The binder covers a largely helical surface of kinesin light chain from Cryptomonas curvata, taking in a few loop residues as well. The target sequence shown may be a single domain of that protein.

Target sequence: MNIGNVLQAQGDYENALVHFQKALEINLQCLSPHHASVATTEMNIGNVLSAQGDYQNALVHLQRALEINIQCLGTSHASVASTKNNIGQVLRKQGRLSEAMEMYQQAEDVWKRSLGESHPCFALALGNIAKIHLLQGRLVEARKLLGRAKSIFERAVGQEHEYTKWTSAKLATVAI

Starting minibinder, 78 residues: METRRERFIRGLDEVAAYKKANPDADSVTAEVDGVITLHLDPSGLQFRVNPDAEPDAISRAEYDDYEALVELFQNPPD

A model of the two together, with the target as the first chain:
């Protein structure tokens, strides 16, 4: 079960945005603007804005989170990859596929080095890269990556988990 | 044998399942190994190391791992 889908179905994203904006105000009053809590809050705001279709403002917040995470944690930290992956997702929704691919590949490399090739975050990067390949008609490359992502998700979260089902469904669309 | 990472992931799923079954709940919590508290409310999902746990009850690598898992579980696949 993906928590974002549960919150969206129950209308909680609008409440979450109010809470995140309040948390950001408090964090900026009580913490330095480069504190990791500010980056987390900025990323959460960006994710909600993206879910609402406000892609331009989503990117503003996600870029702020990226800058803070790089300064606080370094370019090779897993949180930097998470932010890059989320930027890639917004760029893909805007139809900016080459830029989205670049972000996903950067996230893939950072997660490989920070968390390893058996981690479900690495599998998510593979699945997202495969999605760009699907949109561009590169079915052999997409199938290869989806098969690998599915294997990692099955091992990490089980066959019935939403991410495993997501990769299986995408794989089925290219099974020929 | 279930690893702590696997128990952490199961905890994330249990919190999400509970919130789905109980939409009126203001928040949902769960503990992992008595060391970690998972918390879901309208602003999202978080975890923390319990205040009565040893200061190094989880390693920095484990903390970063769990932080990555929380971020993963907050974003729906599309």
């Amino acid at each position: 079960m993906n928590i974002g889908n549960v919150l969206q179905a129950q209308g909680d994203y609008e409440n979450a945005l109010v809470h995140f904006q309040k948390a950001l105000e408090i964090n900026l009053q009580c913490l330095s603007p480069h504190h990791a809590s500010v980056a987390t809050t900025e990323m959460n705001i960006g994710n909600v804005l993206s879910a609402q279709g406000d892609y331009q403002n989503a990117l503003v917040h996600l870029q702020r989170a990226l800058e803070i995470n790089i300064q606080c944690l370094g370019t090779s930290h897993a949180s930097v990859a998470s932010t890059k992956n989320n930027i890639g997702q917004v760029l893909r929704k805007q139809g900016r596929l080459s830029e989205a691919m670049e972000m996903y590949q950067q996230a893939e490399d950072v997660w490989k080095r920070s968390l390893g090739e058996s981690h479900p975050c690495f599998a998510l990067a593979l699945g997202n890269i495969a999605k760009i390949h699907l949109l561009q008609g590169r079915l052999v490359e997409a199938r290869k990556l989806l098969g690998r992502a599915k294997s990692i998700f099955e091992r990490a979260v089980g066959q019935e988990h939403e991410y495993t089902k997501w990769t299986s469904a995408k794989l089925a669309t290219v099974a020929i | 044998m279930e690893t702590r990472r696997e128990r952490f992931i199961r905890g994330l799923d249990e919190v999400a399942a509970y919130k789905k079954a109980n939409p009126d709940a203001d928040s949902v919590t769960a503990e992992v190994d008595g060391v970690i508290t998972l918390h879901l409310d309208p602003s999202g999902l978080q975890f923390r190391v319990n205040p009565d746990a040893e200061p190094d009850a989880i390693s920095r690598a484990e903390y970063d791992d769990y932080e990555a898992l929380v971020e993963l579980f907050q974003n729906p696949p599309d």

All structures and binding effects here are computational estimates, which only experiments could confirm. Each design makes substitutions in the binder and is compared with the parent sequence, the best one so far.

## Design 1: position 20

Problem: If I introduce Lys20Arg, does predicted binding go down?

Solution: No, it holds about steady. Lys20, in the binder's first helix, rests against target Met1 and Val6, whereas arginine only grazes these and Gln10. Binder Pro23 gains contact with target Gln10, while binder Pro77 loses target Glu162. Swapping one long, positive side chain for another seems to matter little here, and the parent sequence stays.

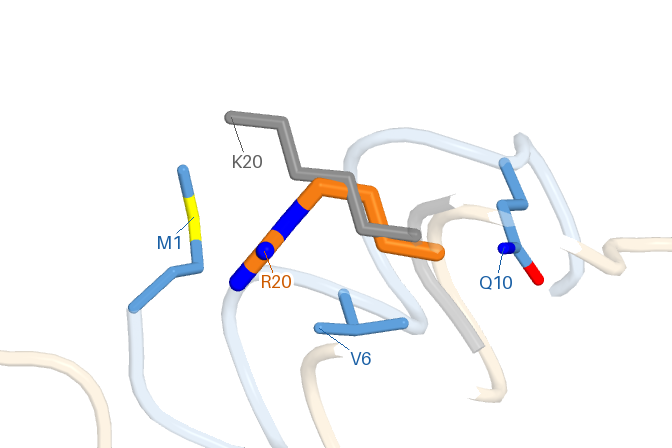
Lys20Arg near target Met1, Val6 and Gln10, with the old side chain gray, the new one orange and target residues blue. The close-ups each come from a single predicted structure, whose polar contacts are dashed; the description keeps to bonds found in a majority of the models.

## Design 2: position 16

Problem: Does Ala16Leu weaken or strengthen the binder's modelled grip?

Solution: It strengthens it. Ala16, in the first helix, touches target Met1 and Ile3, but the bulkier leucine merely brushes Asn2, and the binder settles differently. Binder Pro42 now meets target His19, binder Ala68 meets target Leu115, and binder Glu71 hydrogen-bonds to target Ser79. Contacts from binder Lys19, Lys20 and Ser43 to target Gln10, Met1 and Phe20, respectively, are lost. The benefit may come from this repositioning, since leucine itself touches so little. This design becomes the parent sequence.

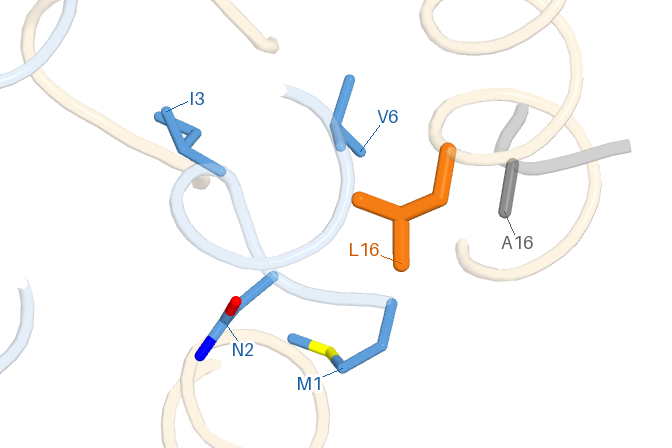
Ala16Leu with target Met1, Asn2, Ile3 and Val6.

## Design 3: position 69

Problem: The Leu69Arg design and the parent sequence are predicted to bind about equally. True or false?

Solution: False; it is predicted to bind far worse. Leu69, in the second helix, lies against target His119. Arginine reaches both His119 and Pro120, but the binder moves. Despite some new contacts, binder Phe73 and Pro76 lose their packing with target Tyr163, and binder Pro42 leaves target His19. A long, charged side chain probably fits this spot less well than a compact hydrophobic one. The parent sequence is kept.

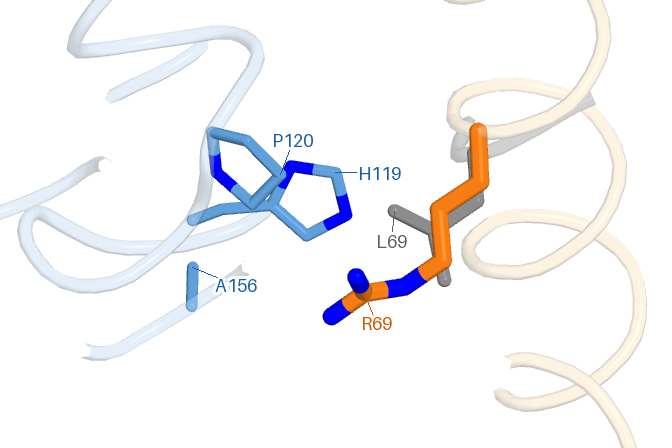
Leu69Arg with target His119, Pro120 and Ala156.

## Design 4: positions 13, 73 and 78

Problem: Would Asp13Arg, Phe73Val and Asp78Tyr together be a gain or a loss for predicted binding?

Solution: A large loss, and the binder can no longer be placed reliably. In the parent sequence, Asp13 of the first helix hydrogen-bonds to target His161, and Phe73 of the second lies against target His161 and Tyr163. The terminal Asp78 forms salt bridges with target Arg92, Lys93 and Lys131. Reversing a charge, removing a ring and neutralizing an acidic side chain could each hurt, but their effects cannot be separated. None is retained.

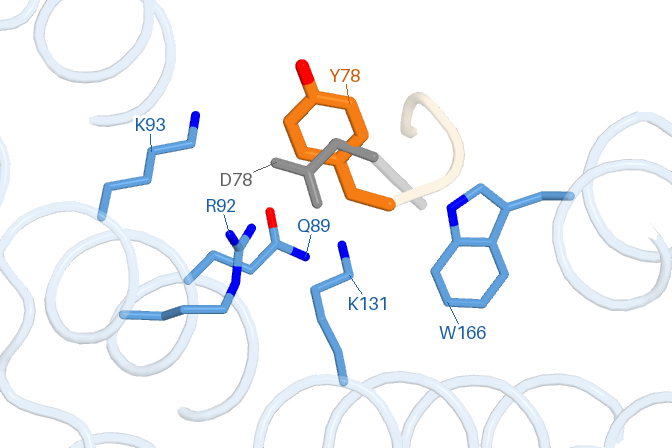
Asp78Tyr with target Gln89, Arg92, Lys93, Lys131 and Trp166.

## Design 5: positions 9, 42 and 73

Problem: If I introduce Ile9Met, Pro42Ile and Phe73Thr, does computed binding go down?

Solution: Yes, it drops sharply, and the binder shifts. In the first helix, Ile9 sits against target Val157, while methionine only skims Val157 and His161. Loop residue Pro42 touches target His19, while isoleucine just reaches target Asp12. Thr73 keeps no consistent contact, plausibly because it is too short to replace the ring beside target His161 and Tyr163. With packing thinner at every changed site, no single cause stands out. The parent sequence stays.

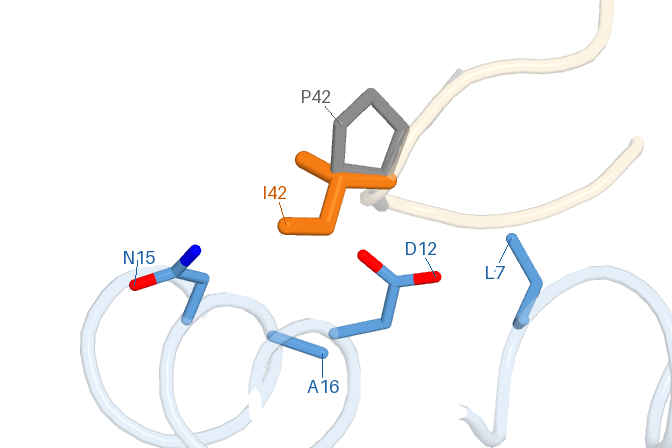
Pro42Ile, with the old binder laid onto the new pose, near target Leu7, Asp12, Asn15 and Ala16.

## Design 6: positions 61, 73 and 74

Problem: Do Ala61Glu, Phe73Tyr and Gln74Arg, all in the second helix, weaken or strengthen the predicted grip?

Solution: They strengthen it. Tyr73 preserves the ring contact with target Tyr163 and adds a hydrogen bond to target His161, as its hydroxyl would allow. Position 61 has no lasting contact before or after. Gln74 grazes target Asn44, and arginine lightly touches Ile3 and Thr40 as well.

Elsewhere, binder Asp64 hydrogen-bonds to target His77 and binder Glu71 meets target Met43, while the His19, Leu115 and Ser79 contacts gained in design 2 fade. Tyrosine is an appealing explanation, but it is not tested alone. All three substitutions enter the parent sequence.

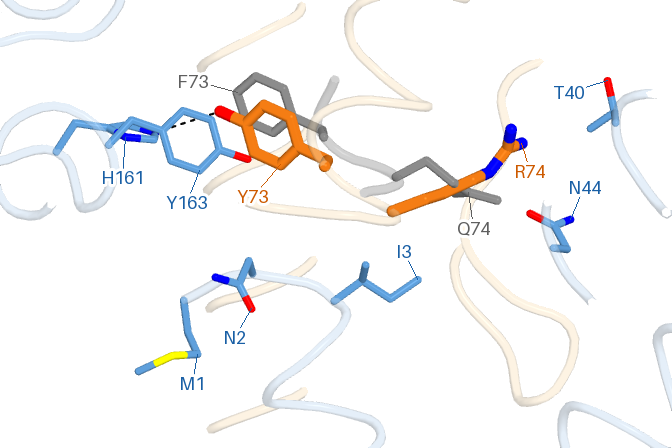
Phe73Tyr and Gln74Arg with target Met1, Asn2, Ile3, Thr40, Asn44, His161 and Tyr163.

## Design 7: position 71

Problem: Glu71Arg leaves predicted binding about the same. True or false?

Solution: False; the design is predicted to bind worse. Glu71, in the second helix, fits against target Met43 and Ser82 and hydrogen-bonds to target Asn47 and Asn86. Arginine touches Ser79 and Ser82 but makes neither bond, and binder Asp64 loses its packing with target His77. A carboxylate can accept hydrogen bonds from asparagine amides, whereas arginine's side chain is a donor, which likely explains the decline. Glu71 stays.

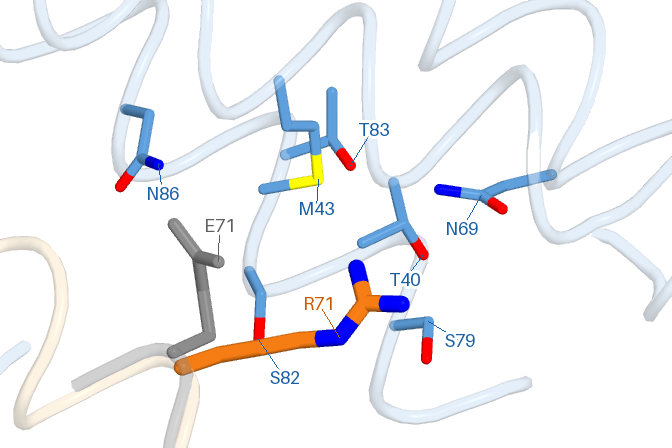
Glu71Arg with target Thr40, Met43, Asn69, Ser79, Ser82, Thr83 and Asn86.

## Design 8: positions 45, 68 and 73

Problem: Would Leu45Ile, Ala68Asp and Tyr73Phe be a gain or a loss for modelled binding?

Solution: A large loss, with the binder in a different orientation. In the third strand, Ile45 gives up leucine's faint contact with target Ile3. In the second helix, Ala68 lies lightly against target Ala78, Ser82, Leu115 and Cys121, whereas aspartate hydrogen-bonds to target His119. Phe73 touches target His161 but lacks tyrosine's hydrogen bond and its contact with Tyr163.

Earlier parent sequences carry Phe73, so its return may not explain the whole drop. A charge at the partly hydrophobic site around position 68 is another suspect. The parent sequence is unchanged.

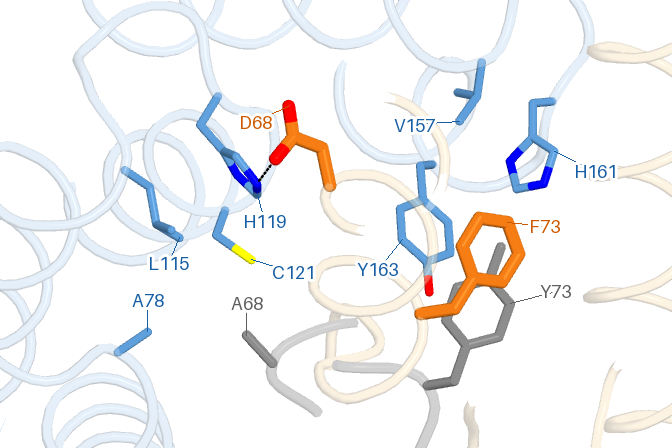
Tyr73Phe and Ala68Asp with target Ala78, Leu115, His119, Cys121, Val157, His161 and Tyr163.

## Design 9: positions 71, 77 and 78

Problem: If I introduce Glu71Gln, Pro77Phe and Asp78Glu, does predicted binding go down?

Solution: Yes, steeply. Gln71 loses the hydrogen bonds to target Asn47 and Asn86 and only skims Met43 and Ser82. In the binder's tail, Phe77 keeps proline's contacts with target Leu124, Tyr163 and Trp166 and adds Gly127. Glu78 retains the salt bridge to target Lys93 and the backbone bond to Lys131, but loses the salt bridges to Arg92 and Lys131.

The binder shifts, and its Asn75 pulls away from target Asn47 and Asn86. A disrupted polar network may outweigh the larger ring's extra contact. No substitution is kept.

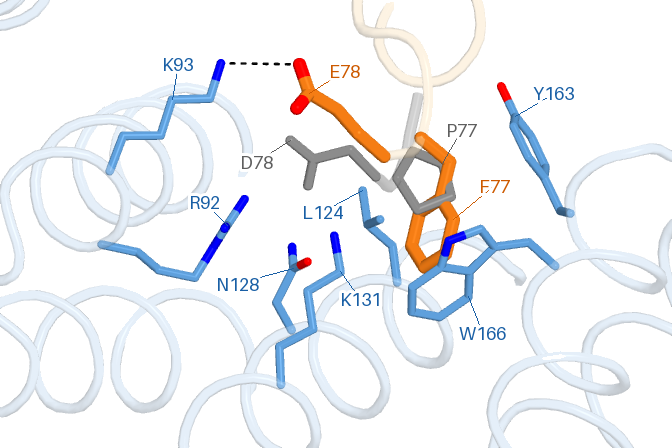
Pro77Phe and Asp78Glu with target Arg92, Lys93, Leu124, Asn128, Lys131, Tyr163 and Trp166.

## Design 10: positions 9, 69 and 73

Problem: Do Ile9Leu, Leu69Tyr and Tyr73Asp weaken or strengthen the computed grip?

Solution: They weaken it greatly, leaving no trustworthy model of the complex. In the parent sequence, Ile9 meets target Val157, Leu69 meets target His119 and Pro120, and Tyr73 engages target His161 and Tyr163. Tyrosine may crowd position 69, and aspartate has no ring to offer at 73, though neither idea is tested separately. The parent sequence stands.

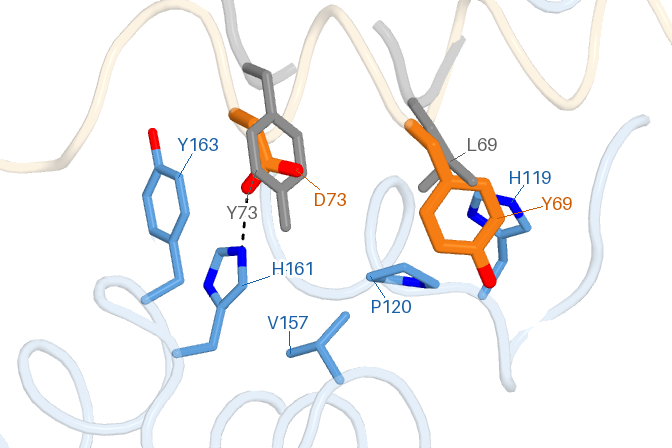
Leu69Tyr and Tyr73Asp with target His119, Pro120, Val157, His161 and Tyr163.

## Design 11: positions 5, 20 and 42

Problem: A design with Arg5Gln, Lys20Arg and Pro42Glu is predicted to match the parent sequence. True or false?

Solution: False; it is predicted to bind better. Position 5, in the first helix, grazes target His119 either way. Lys20 touches target Met1, whereas Arg20 forms a salt bridge with target Glu162. Glu42 turns proline's glancing contact with target His19 into fuller packing, and binder Pro76 gains target Tyr163.

Lys20Arg alone makes little difference in design 1, where this salt bridge is absent, so any benefit from it probably depends on the other changes made since. All three substitutions join the parent sequence.

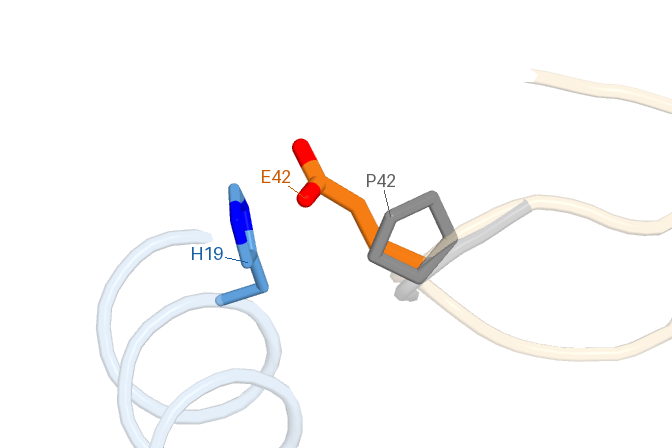
Pro42Glu with target His19.

## Design 12: positions 69, 71 and 78

Problem: Would Leu69His, Glu71Ile and Asp78Leu be a gain or a loss for predicted binding?

Solution: A large loss, with the binder's position left uncertain. Histidine puts a polar ring where Leu69 meets target His119 and Pro120. Isoleucine's side chain cannot make Glu71's hydrogen bonds to target Asn47 and Asn86. Leucine cannot replace Asp78's hydrogen bond to target Gln89 or its salt bridges to Arg92, Lys93 and Lys131. Any of these may contribute, and the parent sequence stays.

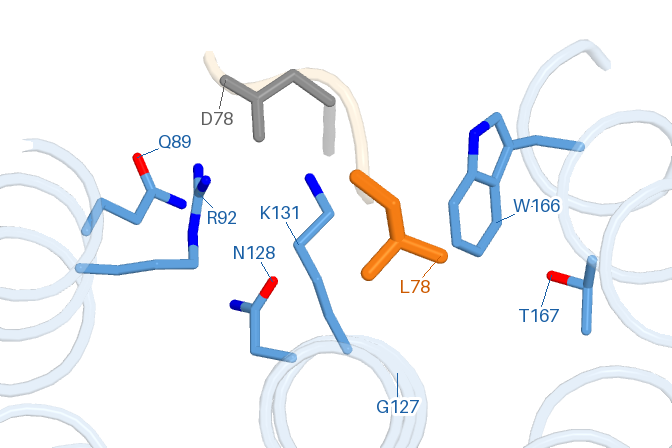
Asp78Leu with target Gln89, Arg92, Gly127, Asn128, Lys131, Trp166 and Thr167.

## Design 13: positions 44, 73 and 75

Problem: If I introduce Gly44Ile, Tyr73Met and Asn75Ser, does modelled binding go down?

Solution: Yes, by a wide margin, and no dependable arrangement emerges. Gly44, in a loop grazing target Phe20, may provide flexibility that isoleucine lacks. Methionine has neither the ring nor the hydroxyl that Tyr73 presents to target Tyr163 and His161. In the tail, Asn75 lies against target Asn47 and hydrogen-bonds to Asn86 and Gln89, a reach that serine may not match. The cause is unresolved, and none is carried forward.

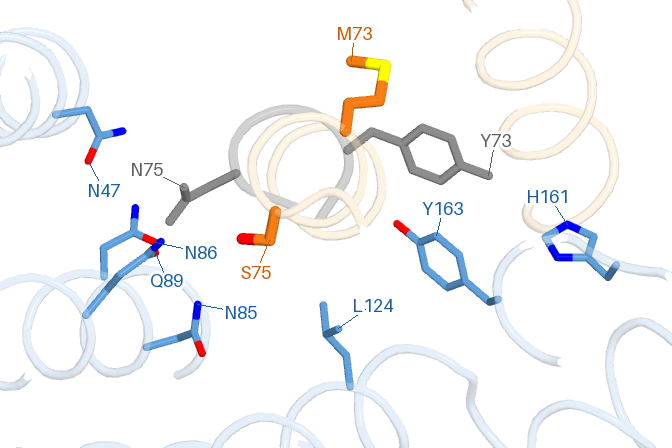
Asn75Ser and Tyr73Met with target Asn47, Asn85, Asn86, Gln89, Leu124, His161 and Tyr163.

## Design 14: position 78

Problem: Does Asp78Glu alone weaken or strengthen the predicted grip?

Solution: Neither; it is essentially unchanged. Glutamate keeps the salt bridges to target Arg92 and Lys93 and the backbone bond to Lys131, while losing the Lys131 salt bridge and the Gln89 hydrogen bond. This basic patch appears to accept either length of acidic side chain, suggesting that the drop in design 9 involves its other substitutions. The parent sequence keeps Asp78.

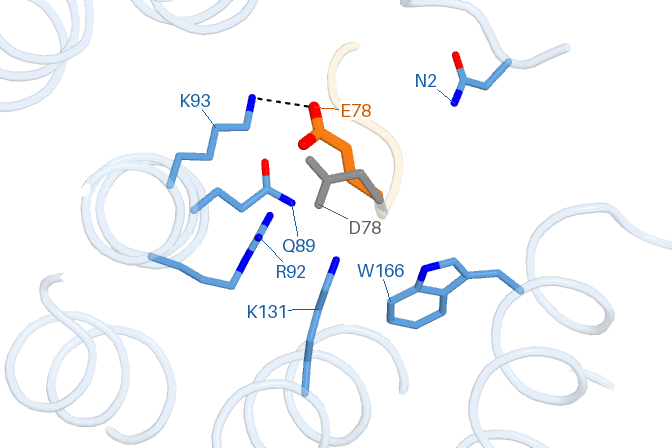
Asp78Glu with target Asn2, Gln89, Arg92, Lys93, Lys131 and Trp166.

## Design 15: position 43

Problem: The Ser43Asn design and the parent sequence are expected to bind about equally. True or false?

Solution: True. Loop residue Ser43 lightly touches target His19, Phe20 and Asn44, while asparagine rests against His19 and hydrogen-bonds to it. The contacts do not explain why this added bond brings no clear benefit. The parent sequence stays.

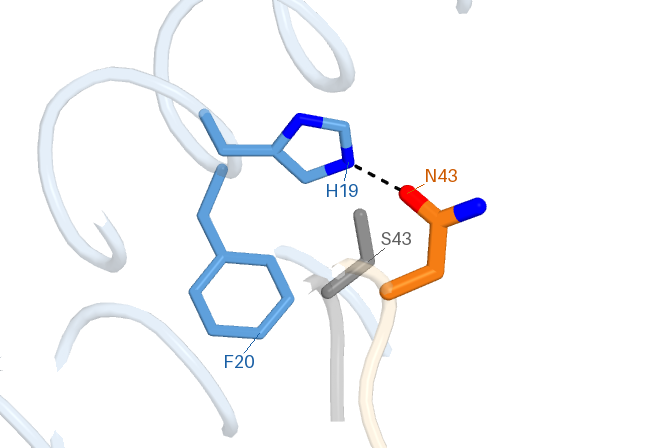
Ser43Asn with target His19 and Phe20.

## What the predictions favor

Design 11 is the best overall, with a confidently modelled interface and far better predicted binding than the start. It carries Arg5Gln, Ala16Leu, Lys20Arg, Pro42Glu, Ala61Glu, Phe73Tyr and Gln74Arg.

Final sequence: METRQERFIRGLDEVLAYKRANPDADSVTAEVDGVITLHLDESGLQFRVNPDAEPDAISREEYDDYEALVELYRNPPD

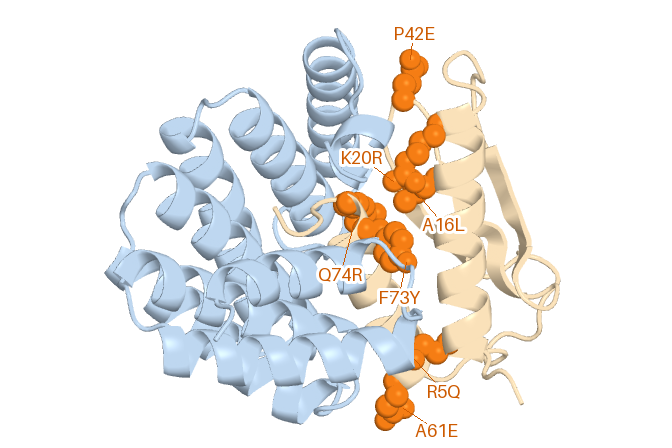
The whole final complex, with the target pale blue, the binder pale orange and side chains that differ from the start as orange spheres.

The binder's second helix and tail carry most of the interface. The predictions favor leucine at 69 against target His119 and Pro120, and glutamate at 71 toward target Asn47 and Asn86. They favor an aromatic ring at 73 beside target His161 and Tyr163, with tyrosine in the best design, and an acidic residue at 78 facing target Arg92, Lys93 and Lys131. Binder Asn75 extends the hydrogen-bond network, while Leu72, Pro76 and Pro77 supply nonpolar contact around target Tyr163. Binder Asp64 and Asp65 hydrogen-bond to target His77 and His119, respectively.

In the first helix, leucine is favored over alanine at 16, apparently indirectly. The best design also pairs binder Ile9, Asp13 and Arg20 with target Val157, His161 and Glu162, respectively, and sets loop residue Glu42 against target His19.

The clearest thing to avoid is arginine at 69 or 71, since each lowers predicted binding on its own. Removing the ring at 73 or the acidic side chain at 78 also looks unfavorable, although that evidence comes only from combined substitutions.